Designing a minibinder against a DUF4442 domain-containing protein from Saprospiraceae

Target sequence: MAFDRSLAKKLSNPWKFRLWMVKSLPMGLLSGMYIQSLDEQACVVVLKERWWIRNPFGSVFWAVMGMAAELSSGALVFAHAKGRNVKFILVGVEGEFFKKVKGKSYYFCETGSDVLRSIEQIVNPNDTSVVILQVTARDEAGQLLAEFRFRWQLKKPMN

Starting binder, 74 residues: SENNDILREMLAYLRELIAKARATSGDERRDALFRGRLTIRVATPHIAPMGAGAEPALRAEFAQLVRDYREAAQ

In silico complex, binder last:
């Protein structure tokens, strides 16, 4: 089992995560997003609403929602991939938006087993595998706001 | 404590960024200054009188690094 629990704990700690974001994802820091939880099965990202991430119509800008959703899926992939020396890159995204977003929103990626299965399918060095991870966005009441599908390409580098 | 350990890490990074800003120019310098400003923003709640209660030595070091940052940014 190569799920990186230390990384997951670091990314879920608010202060360690903020320093990581200064170094790795400054846009995420400015948007007000953070990882609420990360384990082998799931990642949950929270996006706090801030006036500077609203679109002209008063809703959270779709690209900021997409960034939060990408983080939830990407963090889950990262925590599974890091201990296995697997590289990953986002190669596709699809999304549907059902309701305007006001206030805090939550981005659930609950497909950790699919990530693990996709990594295990990489037989030879330099081979690739592709996993499609669904992310659902919900408000505090649990109302569905949006759905995303992220296509992540995984690759074992040459030894 | 864990708060003081994290603050030490933030201050070490800020010191590194100040050194880089002094030693470089163009985009590399601008990047160092940008990340330095963000590091100060993130560290400030740990230092504030009503904040996490950092050790006096860490508070003094932070104050000095903020002055050094401002000088380097000019």
């Amino acid at each position: 089992m190569a799920f990186d629990r230390s990384l997951a704990k670091k990314l879920s700690n608010p202060w360690k995560f903020r320093l990581w974001m200064v170094k790795s994802l400054p846009m995420g820091l400015l948007s007000g997003m953070y990882i609420q939880s990360l384990d082998e099965q799931a990642c949950v990202v929270v996006l706090k609403e801030r006036w500077w991430i609203r679109n002209p119509f008063g809703s959270v800008f779709w690209a900021v929602m997409g960034m939060a959703a990408e983080l939830s899926s990407g963090a889950l992939v990262f925590a599974h991939a890091k201990g296995r020396n697997v590289k990953f890159i986002l190669v596709g995204v699809e999304g549907e938006f059902f309701k305007k977003v006001k206030g805090k929103s939550y981005y659930f990626c609950e497909t950790g087993s699919d990530v693990l299965r996709s990594i295990e399918q990489i037989v030879n060095p330099n081979d690739t595998s592709v996993v499609i991870l669904q992310v659902t966005a919900r408000d505090e009441a649990g109302q569905l706001l949006a759905e995303f599908r992220f296509r992540w390409q995984l690759k074992k580098p040459m030894n | 404590s864990e708060n003081n350990d994290i603050l030490r890490e933030m201050l070490a990074y800020l010191r590194e960024l100040i050194a880089k800003a002094r030693a470089t120019s163009g985009d590399e310098r601008r990047d160092a200054l940008f990340r330095g400003r963000l590091t100060i923003r993130v560290a400030t709640p740990h230092i504030a009188p009503m904040g996490a209660g950092a050790e006096p030595a860490l508070r003094a070091e932070f104050a000095q690094l903020v002055r050094d940052y401002r000088e380097a940014a000019q």

The site comprises target residues W15, K16, R18, L19, V22, K23, P26, L29 and L30, all in helices, and N13 in a loop. The binder faces it with its first two helices. Every structure and outcome here is computed, and none is measured. Each variant is compared with the parent sequence, the best design up to that point. Edited positions always belong to the binder.

1. Q: Binder F34, in helix 2, rests against target P26. What does F34L do?

A: The edit is predicted to be harmless, and the parent sequence stays. L34 makes no lasting target contact, so the ring's contact with P26 appears dispensable.

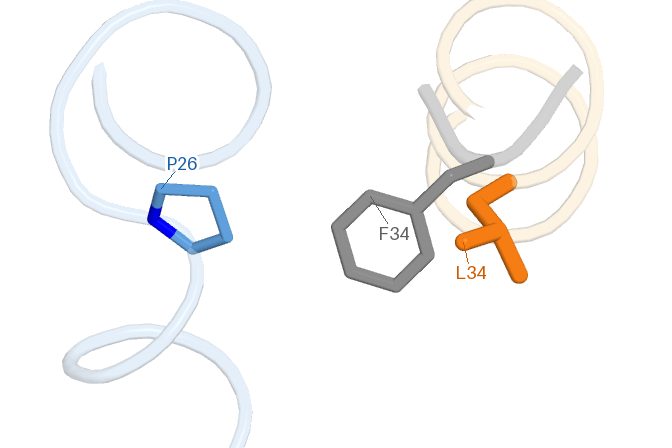
F34L beside target P26, with the old side chain gray, the new one orange and target residues blue. Dashes in these pictures mark polar contacts in a single prediction; a bond that most other predictions lack is treated as absent in the text.

2. Q: Binder Y13, in helix 1, lies against target K23. How does Y13F fare?

A: Computed binding is about level, and the edit is not kept. F13 retains K23 and also reaches target V22, suggesting that the tyrosine hydroxyl contributes little.

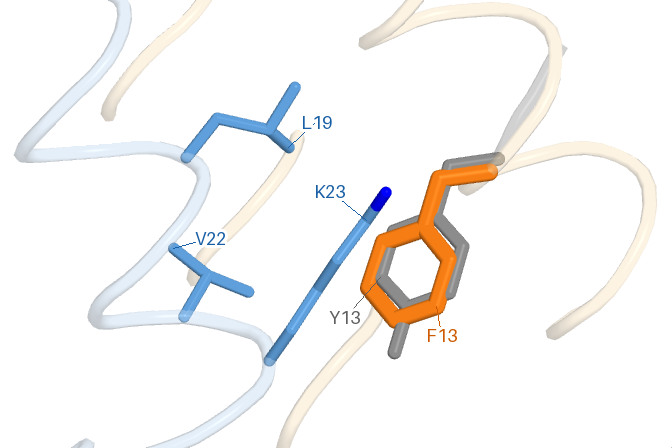
Y13F with target L19, V22 and K23.

3. Q: Binder Y13 contacts target K23, and L38 in helix 2 contacts target V22 and L29. What follows from Y13L+L38I?

A: This variant is predicted to bind worse and is dropped. The model cannot place it reliably. Losing the ring at 13 or branching the side chain near the backbone at 38 could each spoil the fit.

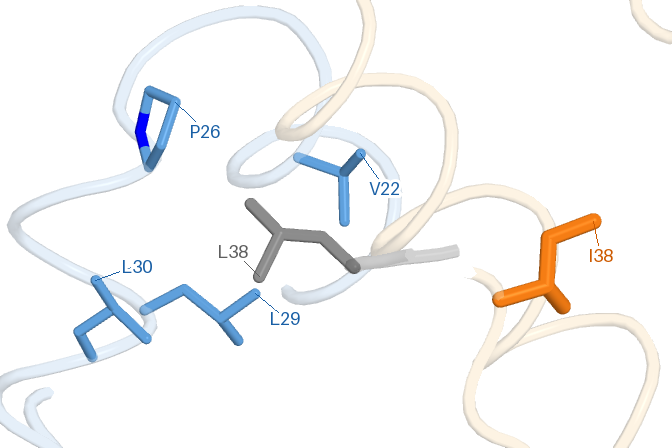
L38I, overlaid on the parent's pose, with target V22, P26, L29 and L30.

4. Q: Binder T39, in helix 2, only grazes target V22. What happens with T39L?

A: The modelled interaction gets stronger, and this variant becomes the parent sequence. L39 lightly touches target L19 and V22. Leucine probably suits these nonpolar neighbors, and the helix itself, better than threonine does.

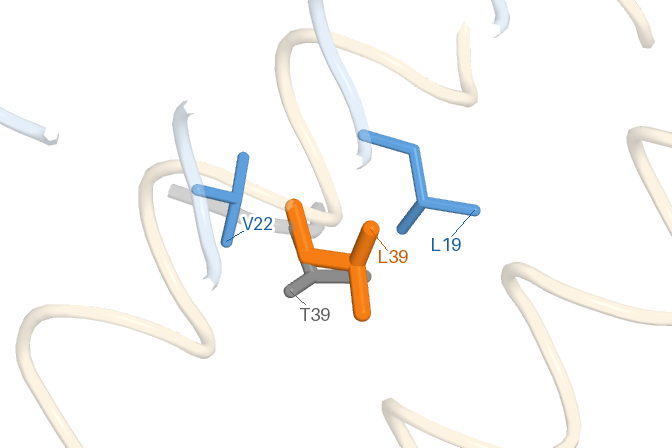
T39L near target L19 and V22.

5. Q: In helix 2, binder R35 hydrogen-bonds to the backbone of target V22 and K23, while V42 sits against target R18 and L29. What about R35A+V42M?

A: Computed binding goes down sharply, with no dependable pose, and the pair is discarded. Alanine cannot make arginine's hydrogen bonds, and methionine may crowd valine's space, but their effects cannot be separated.

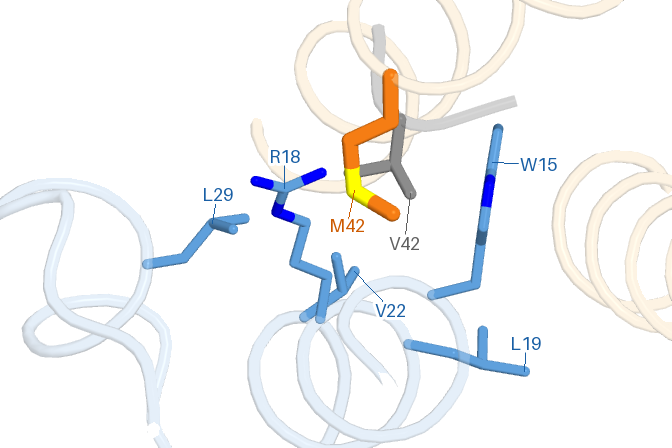
V42M among target W15, R18, L19, V22 and L29.

6. Q: Binder E9, in helix 1, brushes target L19. What is the effect of E9R?

A: The edit is predicted to be harmful, so E9 stays. R9 brings a positive charge close to target K16, and repulsion is the likely cost, even though binder F34 settles onto target P26.

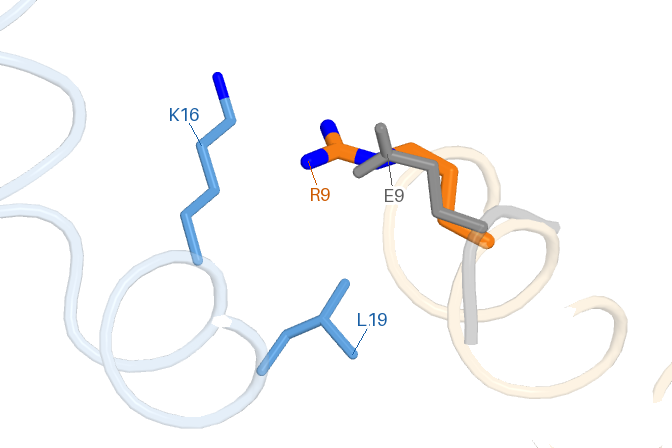
E9R with target K16 and L19.

7. Q: Binder F34 now skims target P26 and L30, and L38 leans on target L29. How does F34M+L38I compare?

A: It is far inferior by the score and is set aside, with no trustworthy pose. L38I also appears in variant 3, which casts suspicion on it, although it is never tested alone.

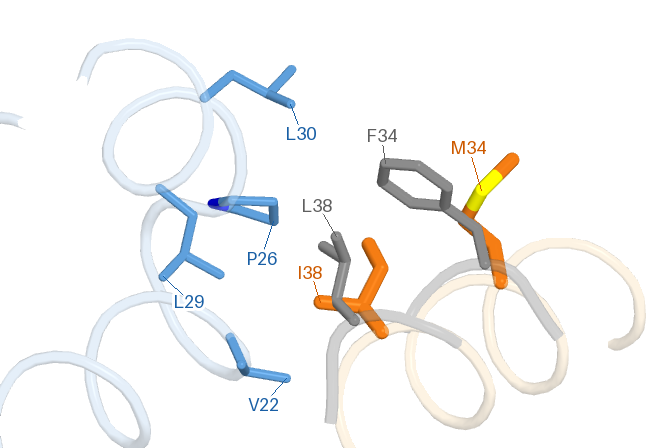
F34M+L38I with target V22, P26, L29 and L30.

8. Q: Binder I6, in helix 1, contacts target W15 and K16, while F34 lightly touches target P26 and L30. What does I6L+F34W bring?

A: The modelled interaction gets weaker, and neither edit is kept. L6 holds the same partners and W34 presses on P26, but binder E2 loses its hydrogen bond to target N13. A small shift of helix 1 might be responsible, and either edit could cause it.

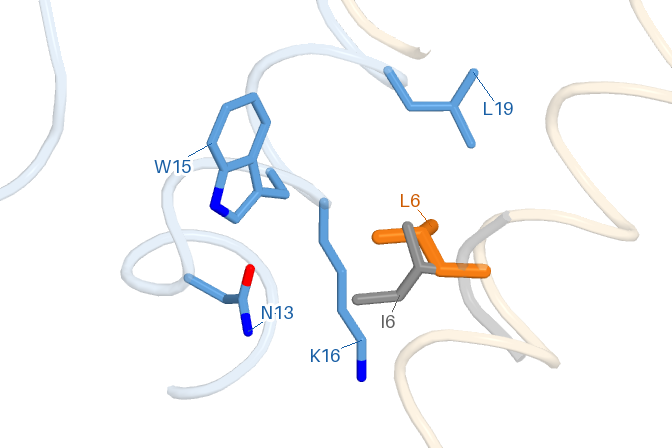
I6L with target N13, W15, K16 and L19.

9. Q: Binder E2, at the start of helix 1, hydrogen-bonds to target N13. How does E2R behave?

A: It is predicted to bind worse, so the parent sequence stands. R2 finds no stable partner. The hydrogen bond is gone, and a positive charge probably suits the neighborhood of target K16 poorly.

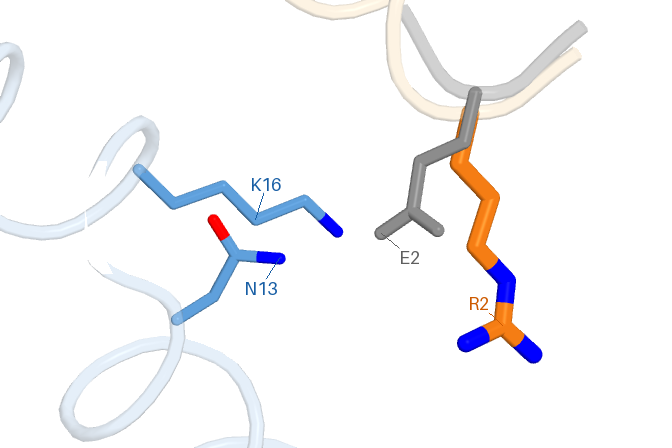
E2R near target N13 and K16.

10. Q: With binder E2 bonded to target N13 and F34 grazing target P26 and L30, what comes of E2Y+F34I?

A: Computed binding goes down, and the pair is not adopted. Y2 both hydrogen-bonds to N13 and rests on it, while I34 loses touch with the target. As with E2R, removing the negative charge may matter, but F34I could contribute too.

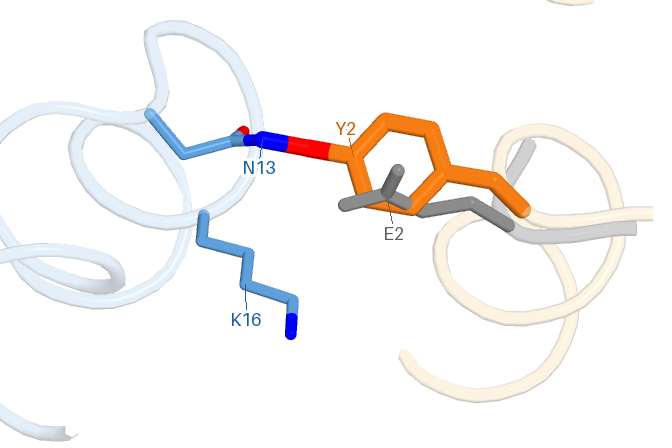
E2Y near target N13 and K16.

11. Q: Binder N3, in helix 1, has no regular target contact. Does N3D change anything?

A: It is predicted to be helpful and joins T39L in the parent sequence. D3 has no regular partner either, so contacts do not explain the gain. Aspartate may stabilize the start of the helix or complement the site's positive charge from a distance.

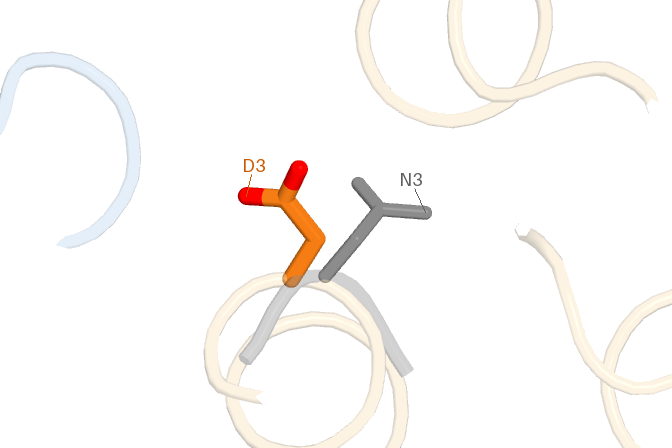
N3D, with no target residue close enough to draw.

12. Q: In helix 2, binder H46 lies on target W15, and P49 makes no lasting contact. What results from H46F+P49Y?

A: This variant is superior by the score and becomes the parent sequence. F46 and Y49 both pack against W15, while binder I6 lets go of it. Covering the tryptophan more fully plausibly helps, as might removing a proline from the helix, but neither edit can be credited alone.

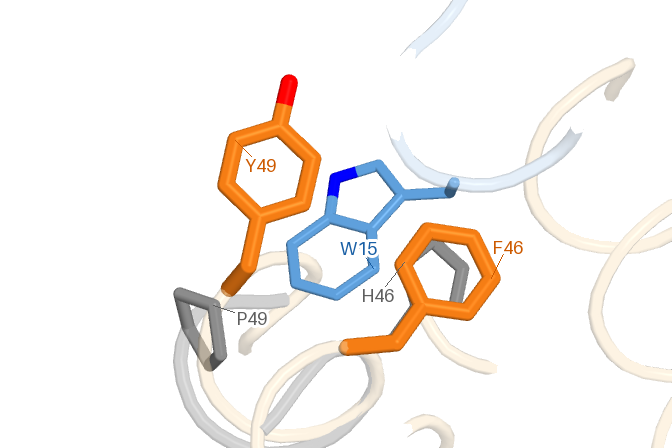
H46F+P49Y around target W15.

13. Q: Binder L39 makes light contact with target L19 and V22. How does L39W turn out?

A: The modelled interaction gets much weaker, and L39 stays. No reliable pose emerges. This spot seems to have room for leucine but not for tryptophan's bulky double ring.

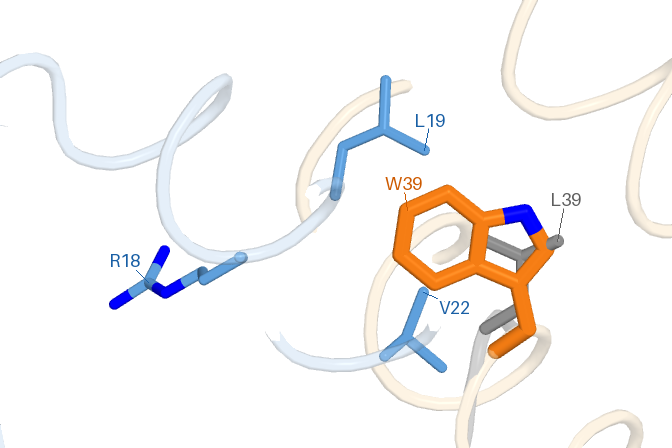
L39W with target R18, L19 and V22.

14. Q: In helix 1, binder M10 nestles against target W15 and L19, and Y13 against target K23. What does M10W+Y13R do?

A: It is predicted to bind far worse and is dropped. Its placement is uncertain, so the reasons are conjecture: tryptophan may overfill methionine's space, and arginine may repel K23.

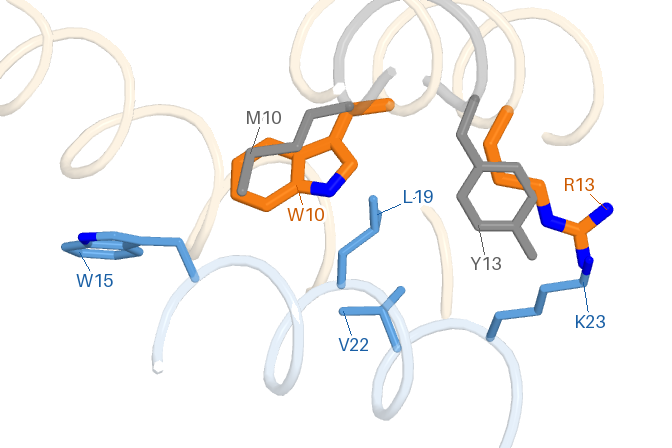
M10W+Y13R with target W15, L19, V22 and K23.

15. Q: Binder A43, in helix 2, has no consistent target contact. What happens with A43I?

A: Computed binding hardly moves, and A43 stays. I43 also makes no consistent contact, which may explain the tolerance. Elsewhere, binder L39 closes onto target V22, while binder E9 loses the salt bridge it has in the parent to target K23.

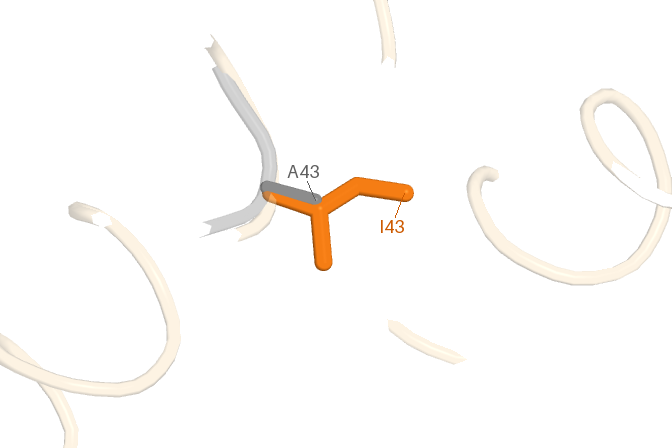
A43I, with no target residue within drawing range.

16. Q: Binder F46 packs against target W15. How does F46Y compare?

A: The two are about equal by the score, so F46 remains. Y46 keeps the W15 contact, and binder I6 regains its own. The added hydroxyl seems to make little difference.

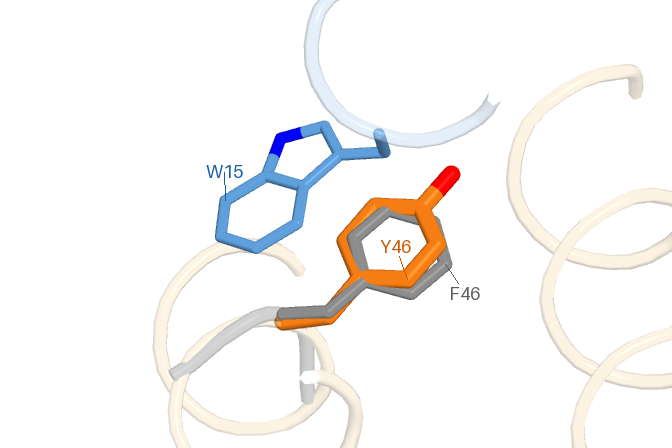
F46Y beside target W15.

17. Q: At the same contact between binder F46 and target W15, what does F46M do?

A: The edit is predicted to be harmless but is not carried forward. M46 still lies on W15, binder I6 returns to it, and binder L39 meets target V22. With Y49 present, position 46 apparently needs no aromatic ring.

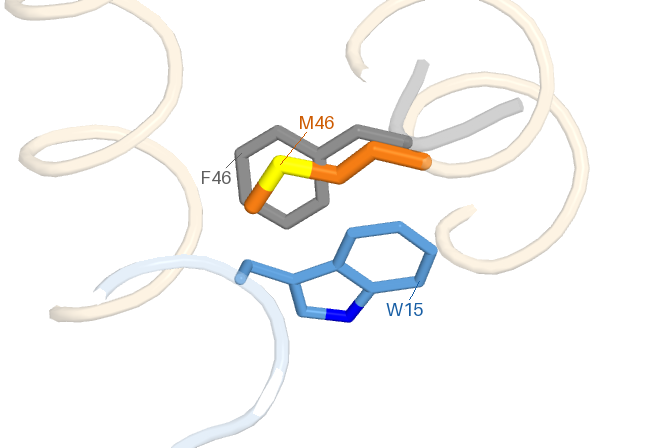
F46M beside target W15.

The best design overall is variant 12, which carries N3D+T39L+H46F+P49Y. It is predicted to bind far better than the starting binder, and its interface is modelled with confidence.

Final sequence: SEDNDILREMLAYLRELIAKARATSGDERRDALFRGRLLIRVATPFIAYMGAGAEPALRAEFAQLVRDYREAAQ

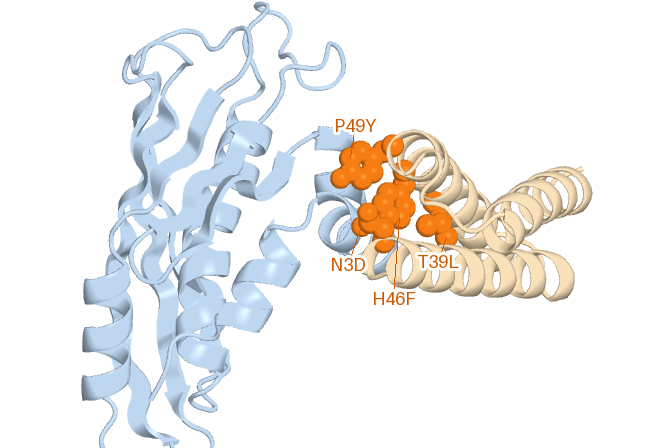
The final complex, with the target pale blue, the binder pale orange and side chains that differ from the start as orange spheres.

What does this target want from a binder? The predictions favor nonpolar cover for target W15, supplied by binder M10, V42, P45, F46 and Y49. Phenylalanine, tyrosine and methionine serve about equally at 46. Binder M10 also meets target L19, L38 and V42 cover target L29, and I6 rests on target K16. At 39, leucine is preferred to threonine or tryptophan.

Around this patch, the predictions favor partners suited to a positively charged site. Binder E9 forms a salt bridge with target K23, and tyrosine or phenylalanine at 13 lies against that lysine. Binder R35 hydrogen-bonds to the backbone of target V22 and K23. Acidic residues are favored at binder positions 2 and 3, though neither holds a steady contact in the final model.

The predictions argue against arginine at 2 or 9 and tryptophan at 39. Changes at 6, 10, 35, 38 and 42, and loss of the ring at 13, call for caution, although their apparent costs come only from paired edits. Leucine at 34 and isoleucine at 43 are tolerated without predicted gain.